The target is an HK97 gp10 family phage protein from Veillonellaceae.

Target sequence: MKIEEFMAKLDHMAKTFPTESEAALETGARRMRKALVENSPIGKNQNSKQRISKNWKVSYDYRGNESVAKIRNTSPHYHLVERGHKIVDSKGNAKGFRQGTFFTKHTINTEGPIIKTLMAKKFYRLVKDKL

Starting minibinder: SVAQETAALLKSSIKLKRSNPGLTAEELYKVFMSRFKQMFPEVADDEEGGGKKEEEEEEELEEEEEEEEEEEEEEQ

Here is the predicted structure of the unmutated complex.
């Protein structure tokens, strides 16, 4: 391959990479959300709208290579289950404590490296296929 | 992030050619790919076929998202 042709391909790839990185971010965020759904605890007294597993929302701030995916849970039960909580009476007196599960922290710790590897492999294949 | 590091590598490879006008396309490609593998050693195991699995996972995830949105609308 001629150097001028290679440099044109490299320049084109650098110009289109922000779009590719946004697509890869979406794939990674969806995988993380799926893992969070699968690892969400299910309370037997929760209705379907308030279930932790049904309240994972993803939003994106698209900034090319600096894009961010934000995954949050809108269930009113989420913080109580994840972090644990004091059981208090109506006067605020402590009645006990329920230890948190930290299922979100655990899921991120296990899935984060996997998703990072997934994205790196997607970009490696992109480069290898087009250069 | 992975995206930022990859973008920086692309730009640095362009600058490397400017600093070394005698570099051939093959030499620059080898330097680029070597640096990519240094940043992300995990890609060394990447063989053909991974793209199909990733595409199937992406489609499945999109389907689940649509299903949840439909349930929300029906309840409202």
């Amino acid at each position: 391959m001629k150097i001028e042709e290679f440099m044109a391909k490299l320049d084109h790839m650098a110009k289109t990479f922000p779009t590719e990185s946004e697509a890869a971010l979406e794939t990674g965020a969806r995988r993380m959300r799926k893992a969070l759904v699968e690892n969400s605890p299910i309370g037997k007294n929760q209705n379907s709208k308030q279930r932790i597993s049904k309240n994972w929302k993803v939003s994106y701030d698209y900034r090319g290579n600096e894009s961010v995916a934000k995954i949050r849970n809108t269930s009113p039960h989420y913080h109580l289950v994840e972090r644990g909580h004091k059981i208090v009476d109506s006067k605020g007196n402590a009645k006990g404590f329920r230890q948190g599960t930290f299922f979100t922290k655990h899921t991120i710790n296990t899935e984060g490296p996997i998703i990072k590897t997934l994205m790196a492999k997607k970009f490696y294949r992109l480069v290898k296929d087009k250069l | 992030s992975v995206a930022q590091e990859t973008a920086a590598l692309l730009k640095s490879s362009i600058k490397l050619k400017r600093s070394n006008p005698g570099l051939t396309a093959e030499e620059l490609y080898k330097v680029f790919m070597s640096r990519f593998k240094q940043m992300f050693p995990e890609v060394a195991d990447d063989e053909e076929g991974g793209g199909k699995k990733e595409e199937e996972e992406e489609e499945e995830l999109e389907e689940e998202e649509e299903e949840e949105e439909e349930e929300e609308e029906e309840e409202q």

Every structure and binding outcome here is predicted from a model of the interface, and none is measured.

Consider Y29R, in the binder's second helix, where the tyrosine rests against target F6 and L131. Does it raise, lower, or preserve binding relative to the starting design? It raises predicted binding, and the mutant becomes the parent, the best design so far. The arginine keeps both contacts and adds a hydrogen bond to the backbone of target L131. Its long stem probably does the ring's packing while its charged tip finds a polar partner. Nearby, binder F36 picks up target V127, and binder M33 lets go of target Y124.

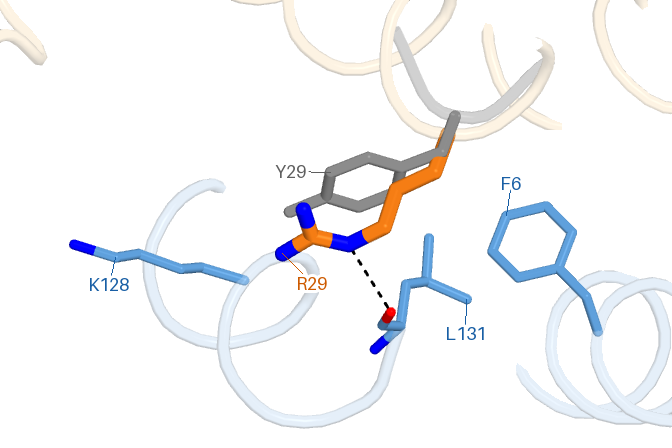
Y29R beside target F6, K128 and L131, with the old side chain gray, the new one orange and the target's residues blue. These views use one predicted model apiece and draw its polar contacts as dashes; the text follows the consensus of the predictions, so the two can differ.

Binder I14 lies against target M7 and L10, and binder F32 against target V127 and L131. Would the I14R+F32N mutant be preferred over the parent? No, the parent is predicted to bind far better, and it stays. The mutant cannot be placed on the target with confidence. Both changes put polar groups against greasy side chains, a likely cause, though we cannot divide the blame between them.

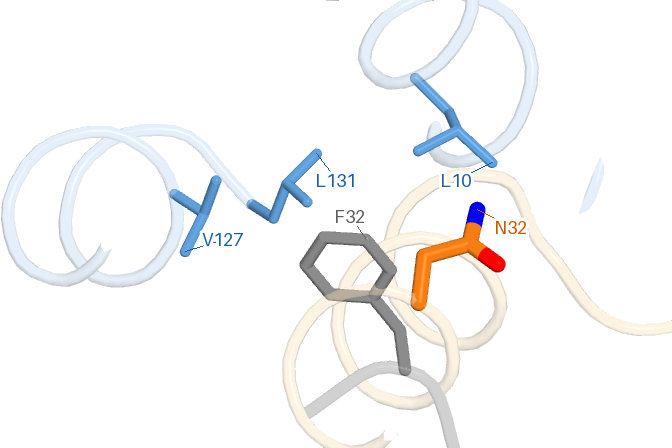
F32N laid onto the parent's pose, with target L10, V127 and L131.

Binder E64, in the fourth helix, only grazes target K34. Is E64K likely to harm binding? No, it is predicted to be about neutral, and it is not kept. The new lysine settles against target K34, while binder L61 loses its contact with that residue. That a charge reversal matters so little suggests this position contributes little.

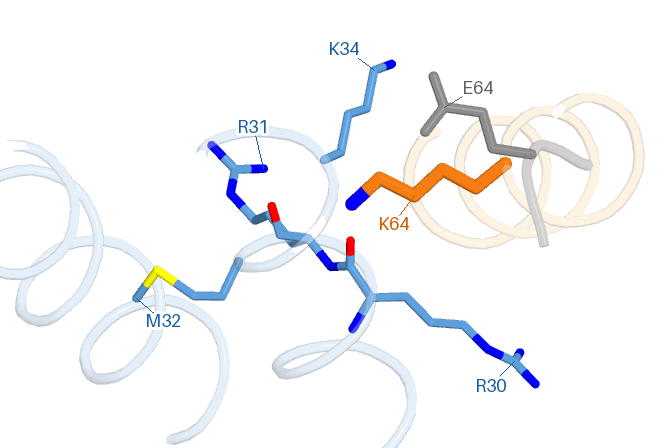
E64K with target R30, R31, M32 and K34.

Take F32L+D46E. Binder F32 sits against target V127 and L131, while D46, in the third helix, has no steady partner in the parent. Does binding rise, fall, or hold? Predicted binding rises greatly, and both changes enter the parent. Binder E46 lies along target K121 and Y124 and forms a salt bridge with R125. Binder L32 only brushes target L10, V127 and L131, and binder M33 regains target Y124. Glutamate's extra carbon may bring the acid within reach of this basic patch, while leucine keeps position 32 hydrophobic, but neither change is tested alone.

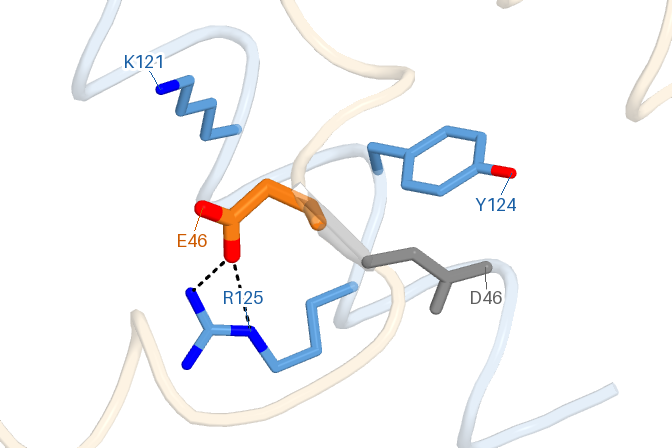
D46E with target K121, Y124 and R125, the earlier binder laid onto the mutant's pose.

Binder E47 forms a salt bridge with target K128, and binder E75, in the tail, skims target K49. Would E47D+E75N engage the target better than the parent? Yes, it is predicted to bind better, and it becomes the parent. The shorter D47 trades the salt bridge for packing and a hydrogen bond with target Y124, while N75 makes only glancing contact with target S48 and K49. The hold on Y124 is a plausible explanation, although a contribution from the tail cannot be excluded.

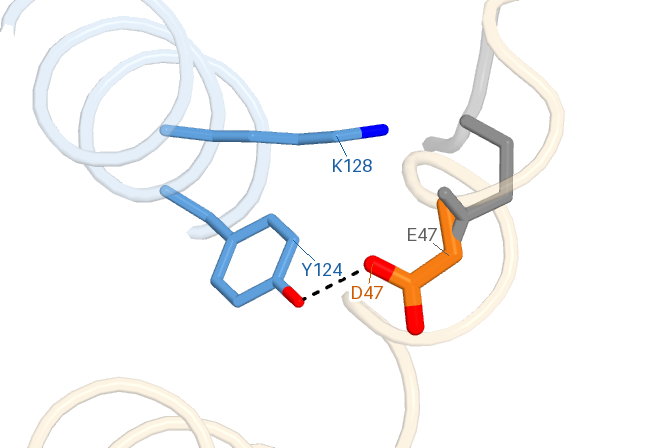
E47D with target Y124 and K128.

Binder S13, in the first helix, just reaches target L10, and binder A25 nestles against target I3 and F6. Is S13Q+A25V likely to be harmful? Yes, the predicted loss is large, and the parent stays. Q13 now presses on target L10, V25 keeps the alanine's partners, and binder L10 gains target V127. Yet binder A3, Q4 and R29 lose their contacts with target N65, E66 and F6, respectively. Extra bulk at one or both sites may nudge the helices out of their fit.

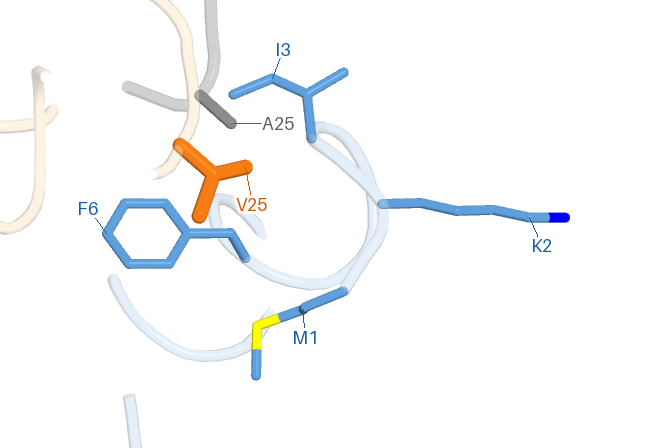
A25V with target M1, K2, I3 and F6.

Consider K17Y, where the binder's lysine lies across target I3 and M7. Does it strengthen, weaken, or preserve binding? It roughly preserves predicted binding, so the lysine remains. The tyrosine touches the same residues, and elsewhere binder E46 recovers a salt bridge to target R125 that the current parent lacks. A lysine stem and an aromatic ring seem to cover this hydrophobic spot about equally well.

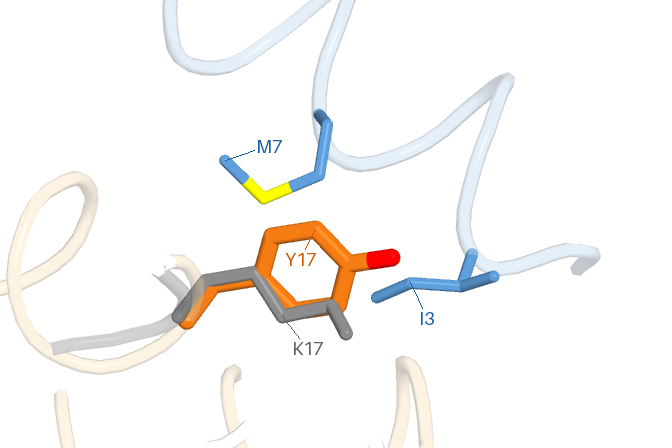
K17Y with target I3 and M7.

In the fourth helix, binder E57 pairs with target R31, while E58 touches target T27 and pairs with K122. Would E57V+E58Y be preferred over the parent? No, neither is predicted to bind clearly better, and the parent stands. The pose shifts, V57 scarcely meets target R31, and Y58 has no lasting contact. These salt bridges may be worth little, as is common for charges exposed to water, or the shift may make up for them.

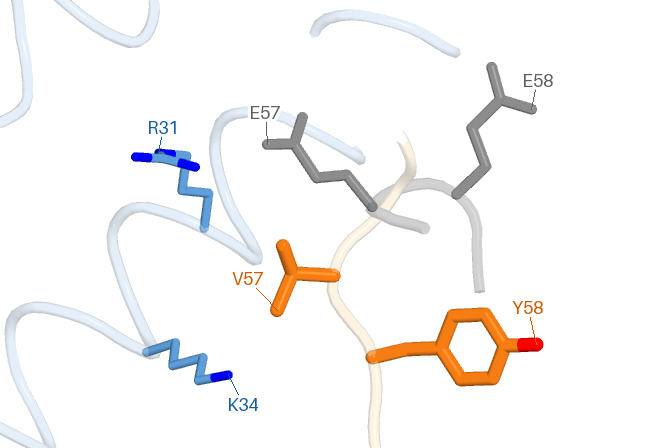
E57V+E58Y with target R31 and K34, the parent laid onto the mutant's pose.

Binder A25 contacts target I3 and F6, and binder M33 contacts target Y124, V127 and K128. Should we expect A25G+M33F to hurt? Yes, computed binding is far worse, and the pair is dropped. F33 keeps the methionine's partners, but G25 only grazes target M1, I3 and F6. Binder R29 loses its hydrogen bond to the backbone of target K128, and binder E57 its salt bridge to target R31, although binder E46 gains one to target R125. Glycine removes packing and may loosen the helix, and the rigid ring at 33 could also disturb its neighbors.

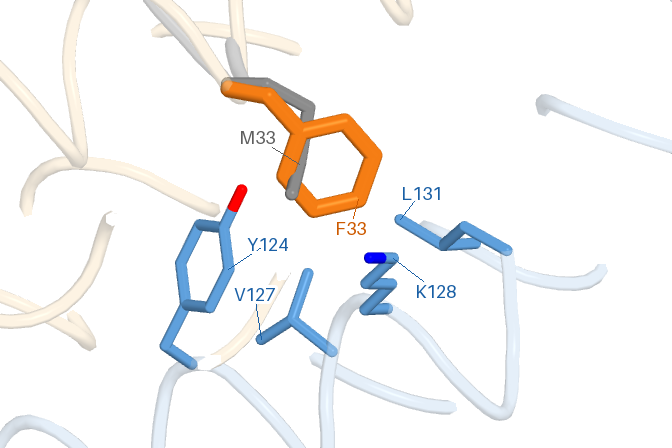
M33F with target Y124, V127, K128 and L131.

Now take Q4A, where the binder's glutamine leans on the target's loop residues N65 and E66. Does binding go up, go down, or stay level? It is predicted to stay about level, and the change is not adopted. Alanine retains only a faint touch on target N65, and the distant salt bridge between binder E58 and target K122 disappears. The glutamine's contacts appear dispensable.

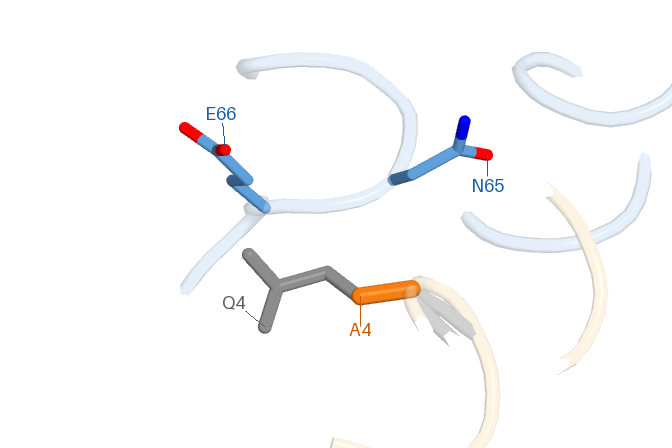
Q4A with target N65 and E66.

Binder V43, in the third helix, sits among target A120, K121 and Y124. Would V43Y be favored over the parent? No, the parent is predicted to bind far better and is retained. The mutant has no reliable pose from which to read contacts. Valine probably fills a tight space against the target helix that cannot take a tyrosine ring.

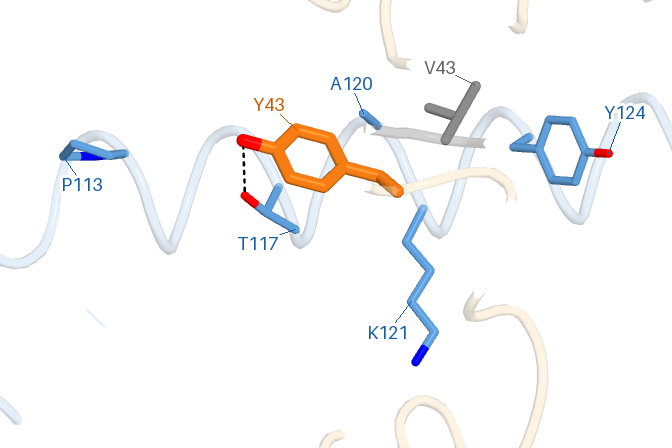
V43Y with target P113, T117, A120, K121 and Y124.

The binder's L10 meets the target's L10, M13, A14 and F17, and binder L28 meets target F6. Is L10I+L28M likely to damage binding? No, the prediction is about neutral, and the parent is unchanged. Both new side chains keep the old partners, and binder E64 comes to rest on target K34. These sites seem to accept other hydrophobic residues of similar size.

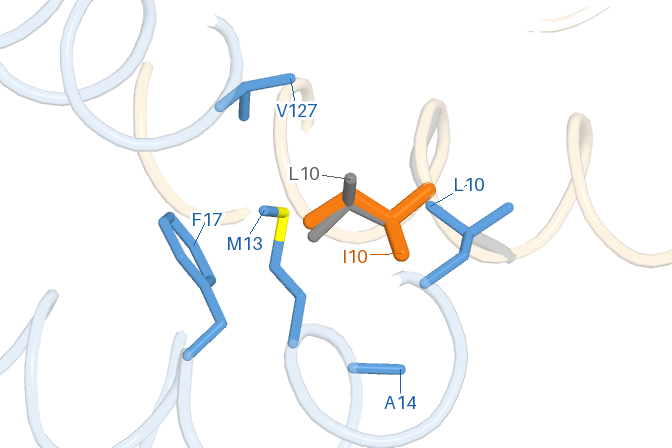
Binder L10I with target L10, M13, A14, F17 and V127.

Consider G49L+E71L, both in binder loops, where G49 lightly touches target R125 and E71 has no steady partner. Does the pair raise, lower, or preserve binding? It approximately preserves modelled binding and is not carried forward. Neither leucine finds a stable contact, and binder E57 loses its salt bridge to target R31. A hydrophobic side chain presumably adds little without a surface to settle on.

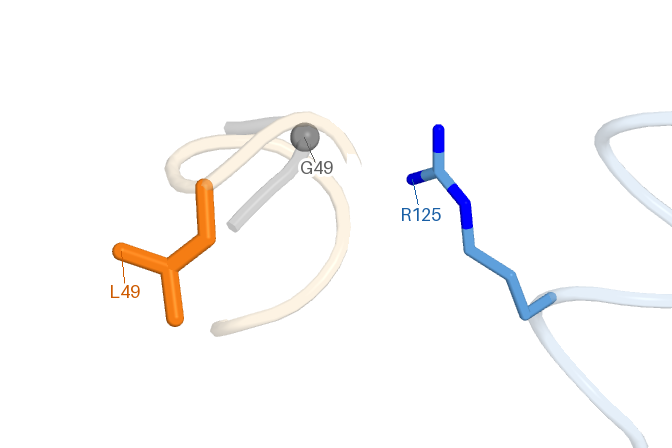
G49L with target R125.

Binder E60, in the fourth helix, makes no consistent contact in the parent. Would E60V be the better binder? No, the two are predicted to bind about equally, so the glutamate stays. Valine also finds no partner, and the salt bridges from binder E57 and E58 to target R31 and K122 are lost. Again, this helix appears to carry little of the interface.

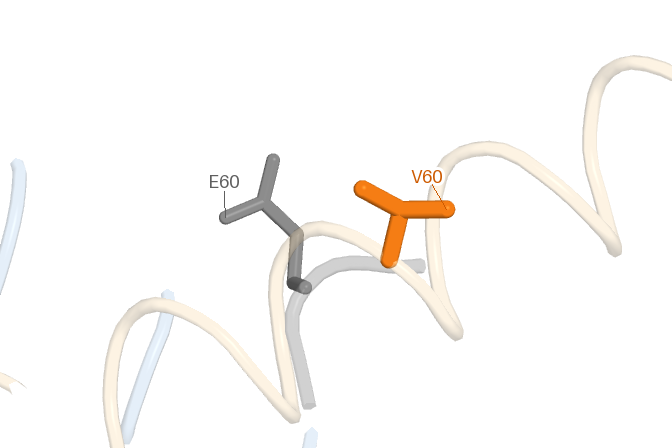
E60V, with the parent laid onto the mutant's pose and no target residue near enough to draw.

Binder S13 is in only slight contact with target L10. Is S13R likely to be harmful? Yes, predicted binding falls sharply, and the serine stays. No dependable pose emerges, so contacts cannot explain the loss. Since the mutant carrying glutamine here also fares badly, a reasonable inference is that there is little room for a long side chain.

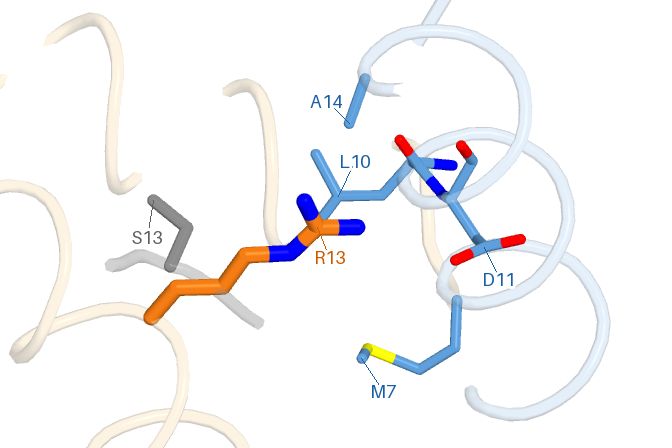
S13R laid onto the parent's pose, with target M7, L10, D11 and A14.

Take A3W+L10K. Binder A3 tucks against target N65 and F123, and binder L10 against target L10, M13, A14 and F17. Does binding improve, decline, or hold? It is predicted to decline greatly, and the parent is kept. The model cannot settle on a placement for this mutant. Tryptophan may crowd the alanine's niche, and lysine would bury a charge where leucine and isoleucine both fit. Either could be enough.

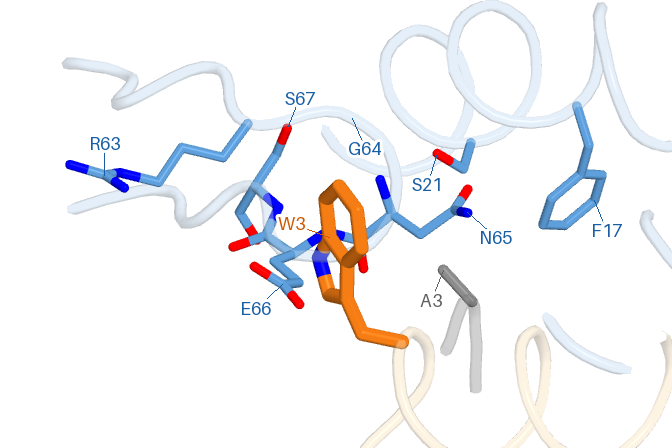
A3W laid onto the parent's pose, with target F17, S21, N65 and E66 among the residues drawn.

The best design overall is therefore Y29R+F32L+D46E+E47D+E75N, with a confidently modelled interface and far better predicted binding than the start.

Its sequence: SVAQETAALLKSSIKLKRSNPGLTAEELRKVLMSRFKQMFPEVADEDEGGGKKEEEEEEELEEEEEEEEEEEEENQ

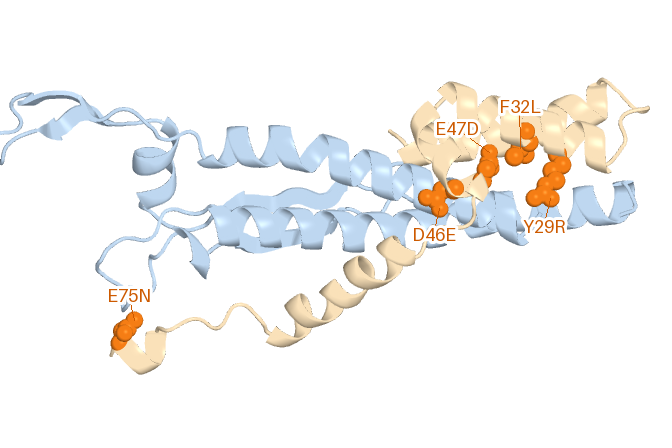
The whole final complex, with the target pale blue, the binder pale orange and the side chains that differ from the start as orange spheres.

So what does this target want from a binder? The predictions favor a hydrophobic face that covers target I3, F6, M7, L10 and F17 on one helix and A120, F123, Y124, V127 and L131 toward the chain's end. On the binder, that means leucine or isoleucine at 10, leucine or methionine at 28, a compact valine at 43, and probably nonpolar residues at 14 and 32. Binder V2, T6 and F36 also line this face, though no mutant tests them.

Around that core, the predictions favor polar side chains that both pack and hydrogen bond. Arginine at binder position 29, reaching the target's backbone at L131, is the one gain traced to a single change. Glutamate at 46 and aspartate at 47, gathered around target Y124, each arrive with a companion change.

They disfavor tyrosine at binder position 43 and long side chains at 13. Paired changes also caution against polar residues at 10, 14 and 32, and against replacing the alanines at 3 and 25. Changes confined to the fourth helix and loops leave predicted binding about where it was, even when salt bridges are lost, so the close fit of the first three helices is the thing to protect.